User: The target is a bacterial NUDIX domain-containing protein: MTAAQPPIHGVSLICRSDGRFLLVERGREPWKGWLAFPGGRIEAGETPEEAARRELMEETGLMAEKLSHFVTVDLNQDSGSSYEASFYLAVFRAHGLTGEAVAGDDAAAILWLDVEEMAKARITESTLAAAREIVRLEDDGHSLTPDPATPALR

The starting binder is a nanobody: QVQLVESGGGLVQAGGSLRLSCAASGFTVSNAAVAWFRRAPGKEREFVAYIMGSGGITEYTDSVKGRFTISRDHAKNTVSLQMNSLRPEDTAVYYCAKLLEVGITDFAYWGQGTRVTVSA

Computed backbone of the complex, before any changes:
């Protein structure tokens, strides 16, 4: 018997500039009108970084000078125990955006929102949580002395 | 092991009604985004409706608004699509899907589909 369809892998890009996050408004169903980070499916023959750069260009017209891997998320983890059907999303931080932002592909609009604006928008809790975590790491990190011996807040 | 099993398809005359059911296992329908899609012969799969979140937020594609109703039953862990005033253009294989991610990709777990044929 042929096994179930293999997991599908995707990428997402988080760019923060001047305290605001780059978001796209989806233009097609099922997510029409929802805000999300740029991203999409990894295509055959692409590395995750290549997919991330392609998705950023297709959806926003922007290029990033630097990408760094931030986290890989198991998209099925909150839906119950499933060992064989996990889908993974590689999340990148994007820095040094260049070009003129033009909504493209499935995007109806491009927005730059801070976390307070995001909390009032049509956006998922997981997307908002990711933005809040990045704010915590970048802003609160400056308030704490970097010392490996200090007990970590968790 | 996420599984979705559709049922309730069949042959119906135009103007008639059918109720599709999607039995879910491996997740709780009330905690997820669950959708119906359909594929007509020779066409790409298209979105029909979803229900999501604790508040039961629903959306429908324009061609089915007012005729189709998506609902869920927490106790049976099922999602249903009540299809009224059916038209020949509603003829398709209907698929239930658990949507994994809002707004970034179209990742989903898919059921096997149930065939609906609407005759003139």
């Amino acid at each position: 018997m042929t096994a179930a369809q293999p997991p599908i892998h995707g990428v997402s890009l988080i760019c923060r500039s001047d305290g605001r996050f780059l978001l796209v408004e989806r233009g097609r169903e099922p997510w029409k009108g929802w805000l999300a980070f740029p991203g999409g499916r990894i295509e055959a023959g692409e590395t995750p970084e290549e997919a991330a750069r392609r998705e950023l260009m297709e959806e926003t017209g922007l290029m990033a000078e630097k990408l760094s891997h931030f986290v890989t998320v198991d998209l099925n983890q909150d839906s119950g125990s499933s060992y064989e059907a996990s889908f993974y999303l590689a999340v990148f931080r994007a820095h040094g955006l260049t070009g003129e932002a033009v909504a493209g592909d499935d995007a109806a609009a491009i927005l730059w929102l801070d976390v307070e604006e995001m909390a009032k928008a049509r956006i998922t809790e997981s997307t908002l949580a990711a933005a809040r975590e990045i704010v915590r790491l970048e802003d609160d990190g400056h308030s704490l002395t970097p010392d490996p011996a200090t007990p970590a807040l968790r | 092991q996420v599984q979705l099993v559709e049922s309730g398809g069949g042959l119906v005359q135009a103007g008639g009604s059918l109720r599709l059911s999607c039995a879910a296992s491996g997740f709780t329908v009330s905690n997820a985004a669950v959708a119906w899609f359909r594929r007509a012969p020779g066409k790409e799969r298209e979105f029909v409706a979803y229900i999501m979140g604790s508040g039961g937020i629903t959306e429908y594609t324009d061609s089915v608004k007012g005729r189709f109703t998506i609902s869920r039953d927490h106790a049976k862990n099922t999602v249903s699509l009540q299809m009224n005033s059916l038209r020949p253009e509603d003829t398709a294989v209907y698929y239930c899907a658990k949507l994994l991610e809002v707004g970034i990709t179209d990742f989903a777990y898919w059921g096997q589909g149930t065939r609906v044929t609407v005759s003139a």

Where do they meet?

Advisor: The binder's CDR3 lies along target R26, G39 to R41, and a hydrophobic patch of L75, F87 and L89. Its framework and all three CDRs gather around target P30, W31 and W34. Numbering is sequential along each chain, not an antibody scheme. All structures and outcomes here are computed, not measured.

User: What does the binder change I104F do?

Advisor: I104 rests against target S12, G39 and L89. The change is predicted to be neutral. The ring trades S12 for G40, suggesting room for another hydrophobic shape. The start remains the working design, which only an improvement replaces.

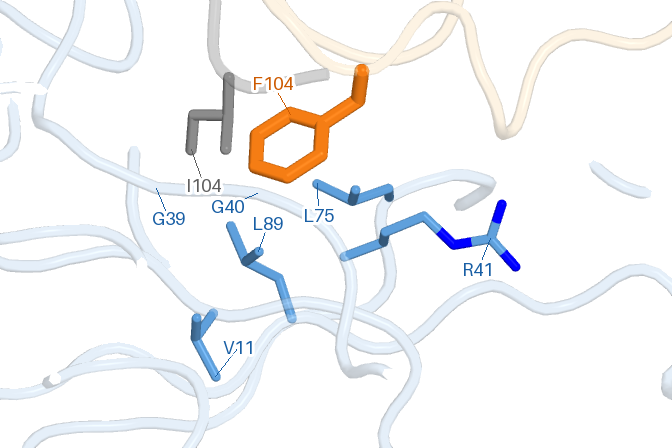
I104F near target G39, G40 and L89, with the old side chain gray, the new one orange and target residues blue. Only one of the repeated predictions is pictured each time, with dashes for its possible hydrogen bonds; the text counts only contacts that most of the models share.

User: And A33P?

Advisor: A33, in CDR1, touches target W31. Predicted binding is about the same. Proline keeps that contact, though binder G103 loses its backbone hydrogen bond to target R26.

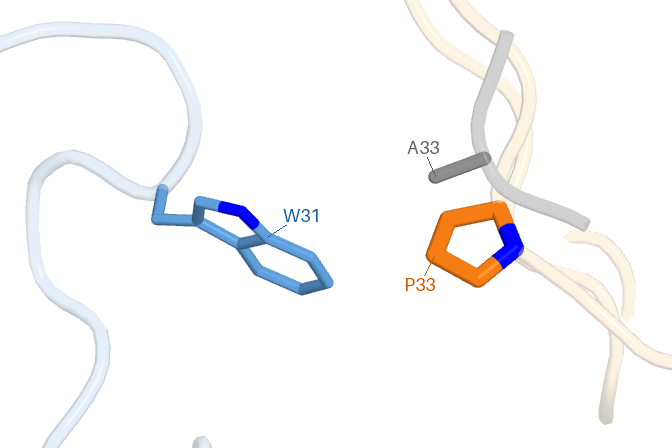
A33P beside target W31.

User: What about L99T+F107Y?

Advisor: In CDR3, L99 meets target W31, while F107 spans I8 to G10, R41, L75 and F87. The pair is predicted to weaken binding. No reliable pose emerges, and neither change can be singled out.

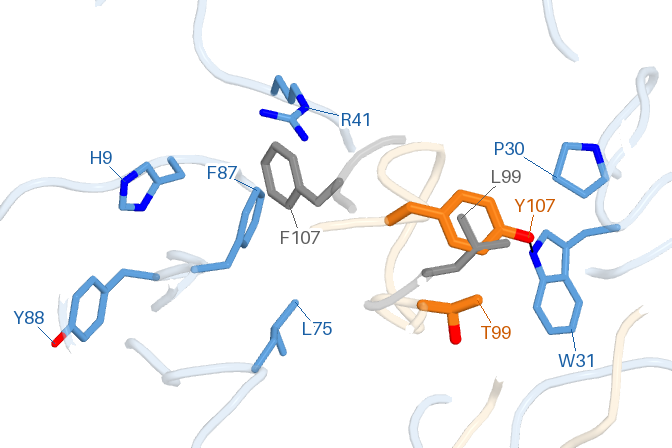
L99T+F107Y with target W31, R41 and F87.

User: What happens with G56N?

Advisor: G56, in CDR2, has no stable contact with the target. The predicted effect is positive, and N56 joins the working design. Asparagine makes no lasting contact either, so the contacts do not explain the gain.

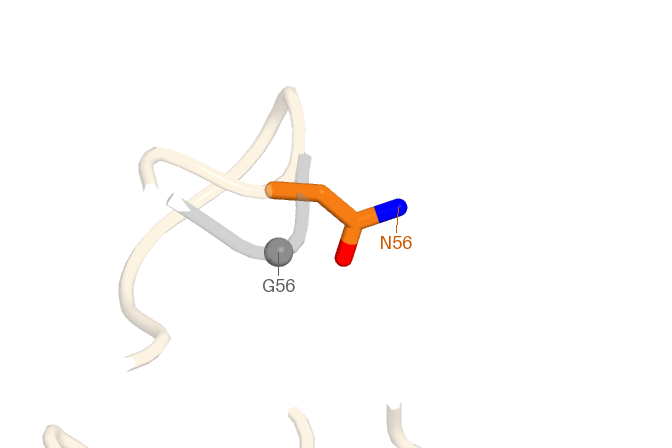
G56N, with no target residue close enough to draw.

User: How does F27S+L100V fare?

Advisor: F27, in CDR1, grazes target D78, and L100, in CDR3, leans on F87. This step is predicted to be deleterious. The binder shifts, V100 meets target L75 instead, and binder V102 leaves both tryptophans. Lost bulk at either position could be responsible.

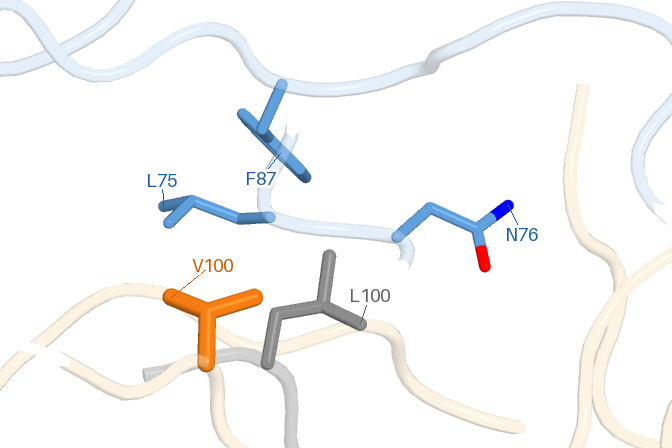
L100V near target L75, N76 and F87.

User: And V102L?

Advisor: V102, in CDR3, nestles among target W31, W34 and T124. Leucine is predicted to diminish binding. It moves to L75, L89, S126 and T127, suggesting that the longer side chain does not fit beside the tryptophans.

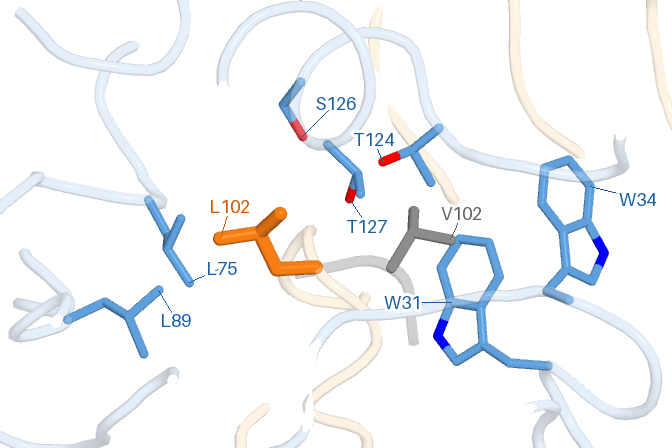
V102L among target W31, W34, L75 and L89.

User: What does A33L do?

Advisor: A33 sits against target W31. The predicted effect is strongly negative, with no dependable pose. Since proline is tolerated, this spot probably accepts only compact residues.

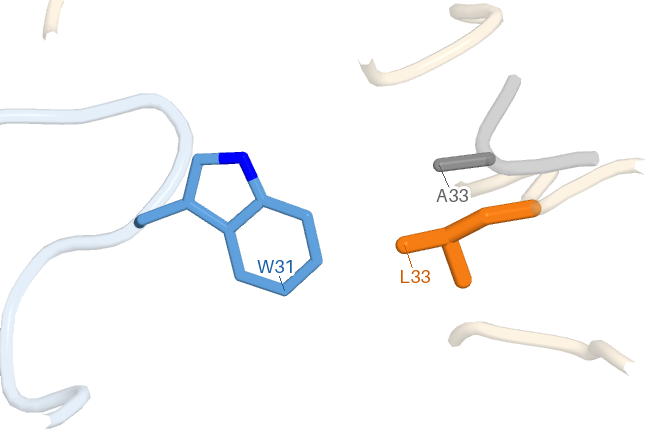
A33L beside target W31.

User: What about L100W?

Advisor: L100 contacts target F87. Tryptophan is predicted to weaken binding. It lies on target L75 and N76 in a shifted pose, and binder V102 loses target W31. The large ring may push the loop out of place.

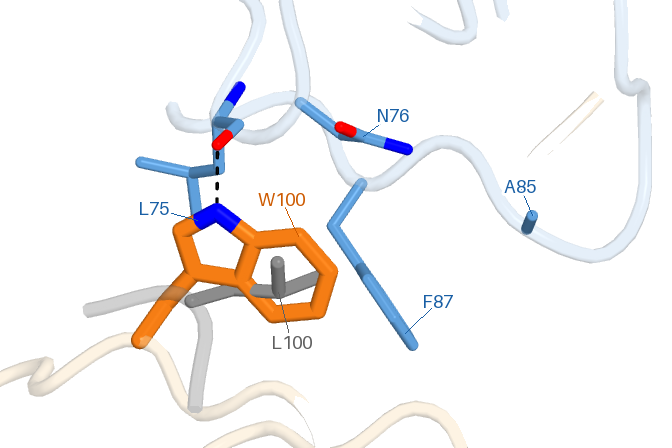
L100W near target L75, N76 and F87.

User: And G103I+F107Y?

Advisor: G103's backbone hydrogen bonds to target R26, and F107 touches H9, G10, R41, L75 and F87. Together the changes are predicted to be deleterious. I103 reaches target S12, F37, L89 and V91, while Y107 hydrogen bonds to R41 and keeps F87. The pose moves, taking binder F47 and Y50 off target P30, so the new contacts may come at the expense of existing ones.

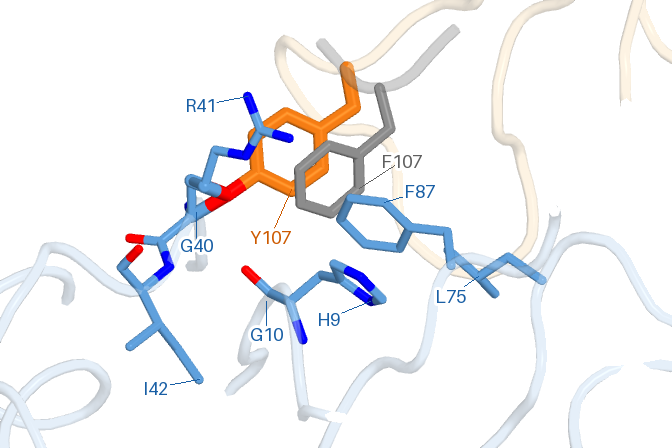
F107Y with target H9, R41 and F87.

User: How about S54T+D106R?

Advisor: S54, in CDR2, brushes target E125, and D106, in CDR3, forms a salt bridge with R41. The step is predicted to diminish binding sharply, and the pose is uncertain. Repulsion between arginines is plausible, though S54T may contribute.

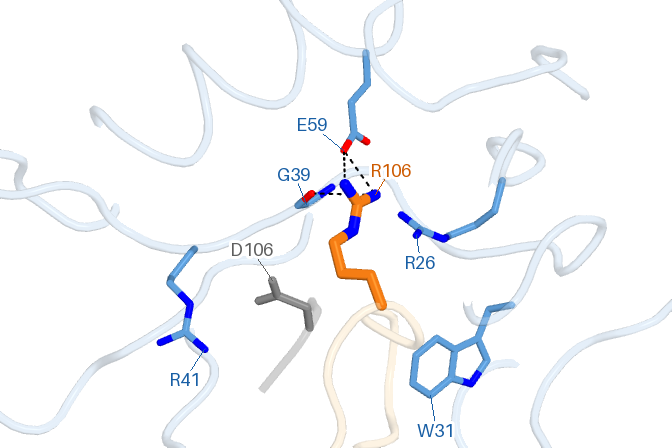
D106R near target R26 and R41.

User: What happens with L99Y?

Advisor: L99 lies against target P30 and W31. Tyrosine is predicted to boost binding and is carried forward. It keeps both partners, and its flat ring may stack better on theirs. The gain comes despite the loss of binder D106's salt bridge to target R41.

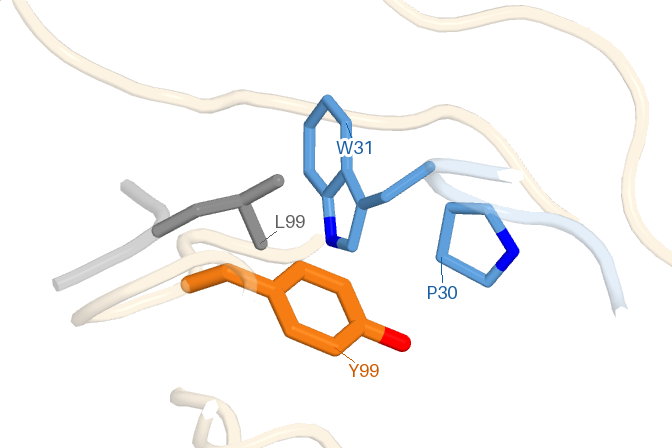
L99Y beside target P30 and W31.

User: And D106G?

Advisor: D106 now only skims target R41. The predicted effect is negative. Glycine makes a backbone hydrogen bond to R41, but it may loosen the loop, and it removes a charge that probably suits the nearby target arginines.

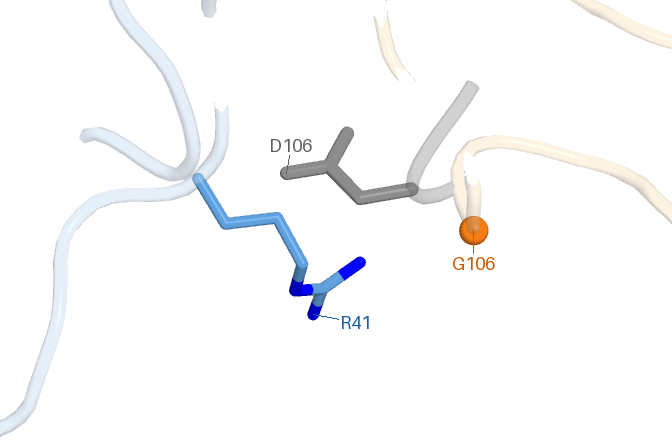
D106G beside target R41.

User: What does Y99M do?

Advisor: Y99 covers target P30 and W31. Methionine is predicted to weaken binding. It holds only W31, consistent with a flexible chain matching this surface less well than a ring.

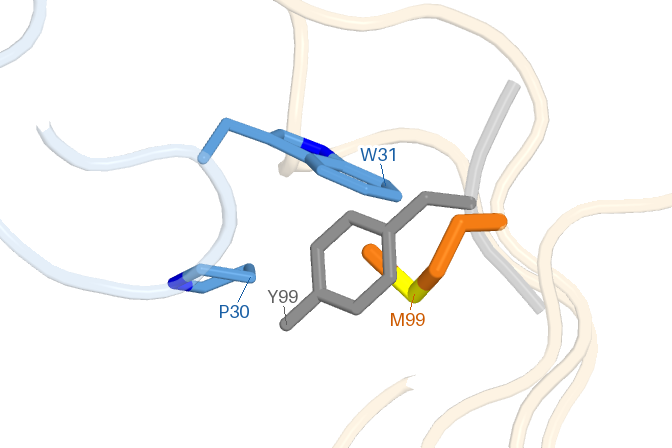
Y99M beside target P30 and W31.

User: What about Y99L+I104D?

Advisor: Y99 touches target P30 and W31, while I104 only just reaches G40 and L89. The combination is predicted to be deleterious. L99 keeps both partners, and D104 grazes target W31 and G40. Undoing the tyrosine probably costs something, so aspartate's own effect is unclear.

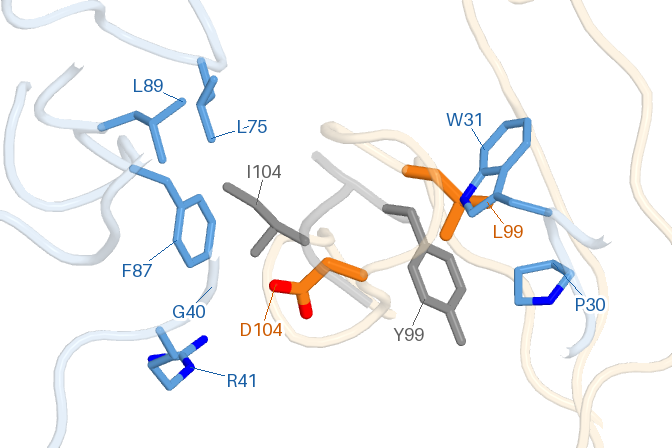
Y99L+I104D with target P30, W31, G40 and L89.

User: And T105F?

Advisor: T105, in CDR3, lightly contacts target R26. The change is predicted to be neutral and is not kept. The ring settles on target G39 and G40, and the binder backbone at 103 and 104 hydrogen bonds to R26. Extra contacts need not mean a better design.

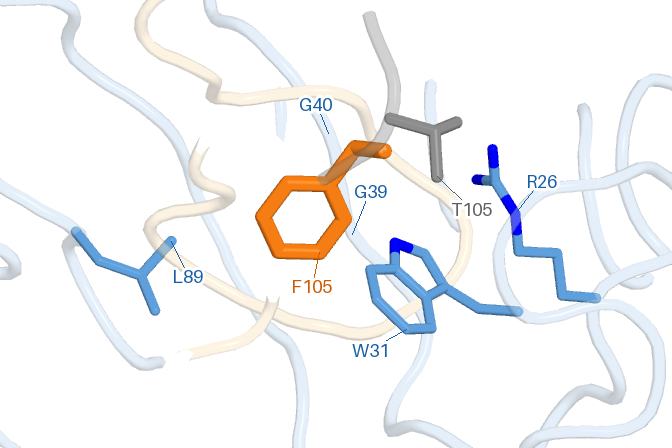
T105F near target R26, G39 and G40.

User: How does M52T fare?

Advisor: M52, in CDR2, bridges target W31 and W34. Threonine is predicted to weaken binding greatly. It retains only W34 and the binder shifts, probably because a short, polar side chain cannot cover both rings.

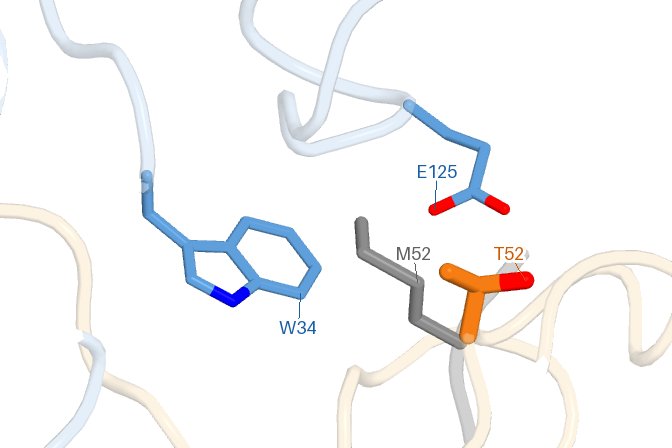
M52T near target W34 and E125.

User: What about L100D?

Advisor: L100 sits among target L75, N76 and F87. Aspartate is predicted to be highly deleterious. There is no trustworthy pose, but burying a charge against this largely hydrophobic patch is likely costly.

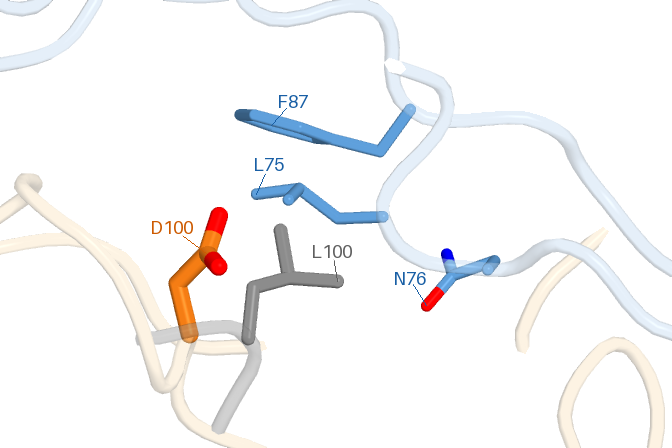
L100D with target L75, N76 and F87.

User: And A33P+G55R?

Advisor: A33 touches target W31, while G55, in CDR2, has no consistent partner. The pair is predicted to strengthen binding greatly and enters the working design. P33 stays on W31, and R55 makes no stable contact. Elsewhere, binder I104 regains target L89, T105 gains a backbone hydrogen bond to target R41, and D106 forms a salt bridge with target R28. A33P alone is neutral in the starting design and G55R is never tried alone, so the credit cannot be divided.

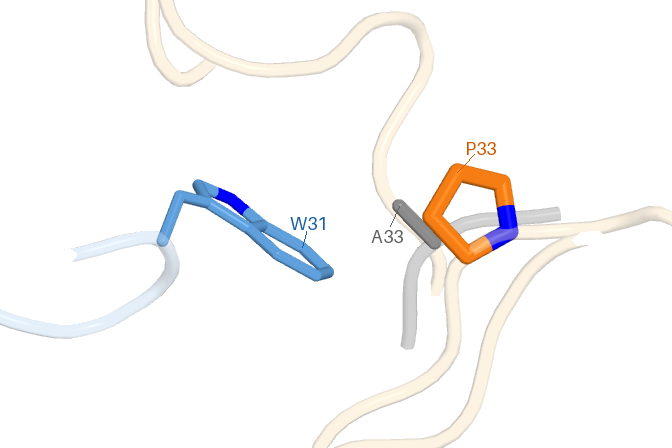
A33P against target W31.

User: Which design comes out best overall?

Advisor: The one carrying A33P+G55R+G56N+L99Y: QVQLVESGGGLVQAGGSLRLSCAASGFTVSNAPVAWFRRAPGKEREFVAYIMGSRNITEYTDSVKGRFTISRDHAKNTVSLQMNSLRPEDTAVYYCAKYLEVGITDFAYWGQGTRVTVSA

It is predicted to bind far better than the start, with a confidently modelled interface.

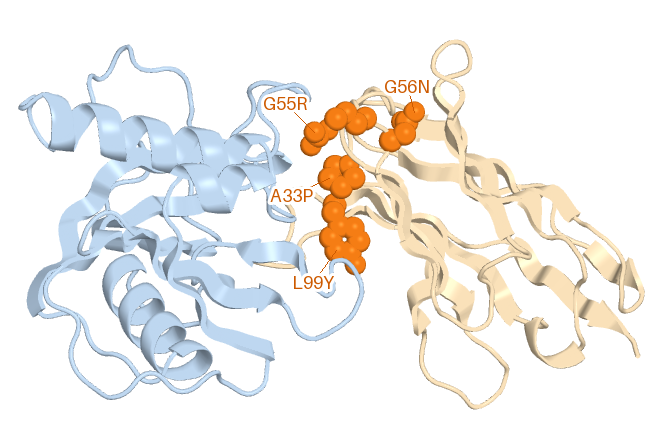
The final complex, with the target pale blue, the binder pale orange and side chains that differ from the start as orange spheres.

User: What does this target want from a binder?

Advisor: The predictions favor a close fit around target P30, W31 and W34: a compact residue at binder position 33, methionine at 52, tyrosine at 99 and valine at 102. Binder F37, F47 and Y50 also line this region, and binder E59 pairs with target R122, though none of these is varied.

At target L75 and F87, they favor leucine at binder position 100 over bulkier or charged residues. Binder F107 and Y109 also rest on F87, but F107 is changed only in pairs and Y109 not at all. Aspartate at 106 suits target R26, R28 and R41, while positions 104 and 105 each tolerate phenylalanine. N56 and the P33 and R55 pair are favored for reasons the contacts leave open.

The predictions argue against leucine at 33 or 102, a short polar residue at 52, aspartate at 100, and giving up the negative charge at 106.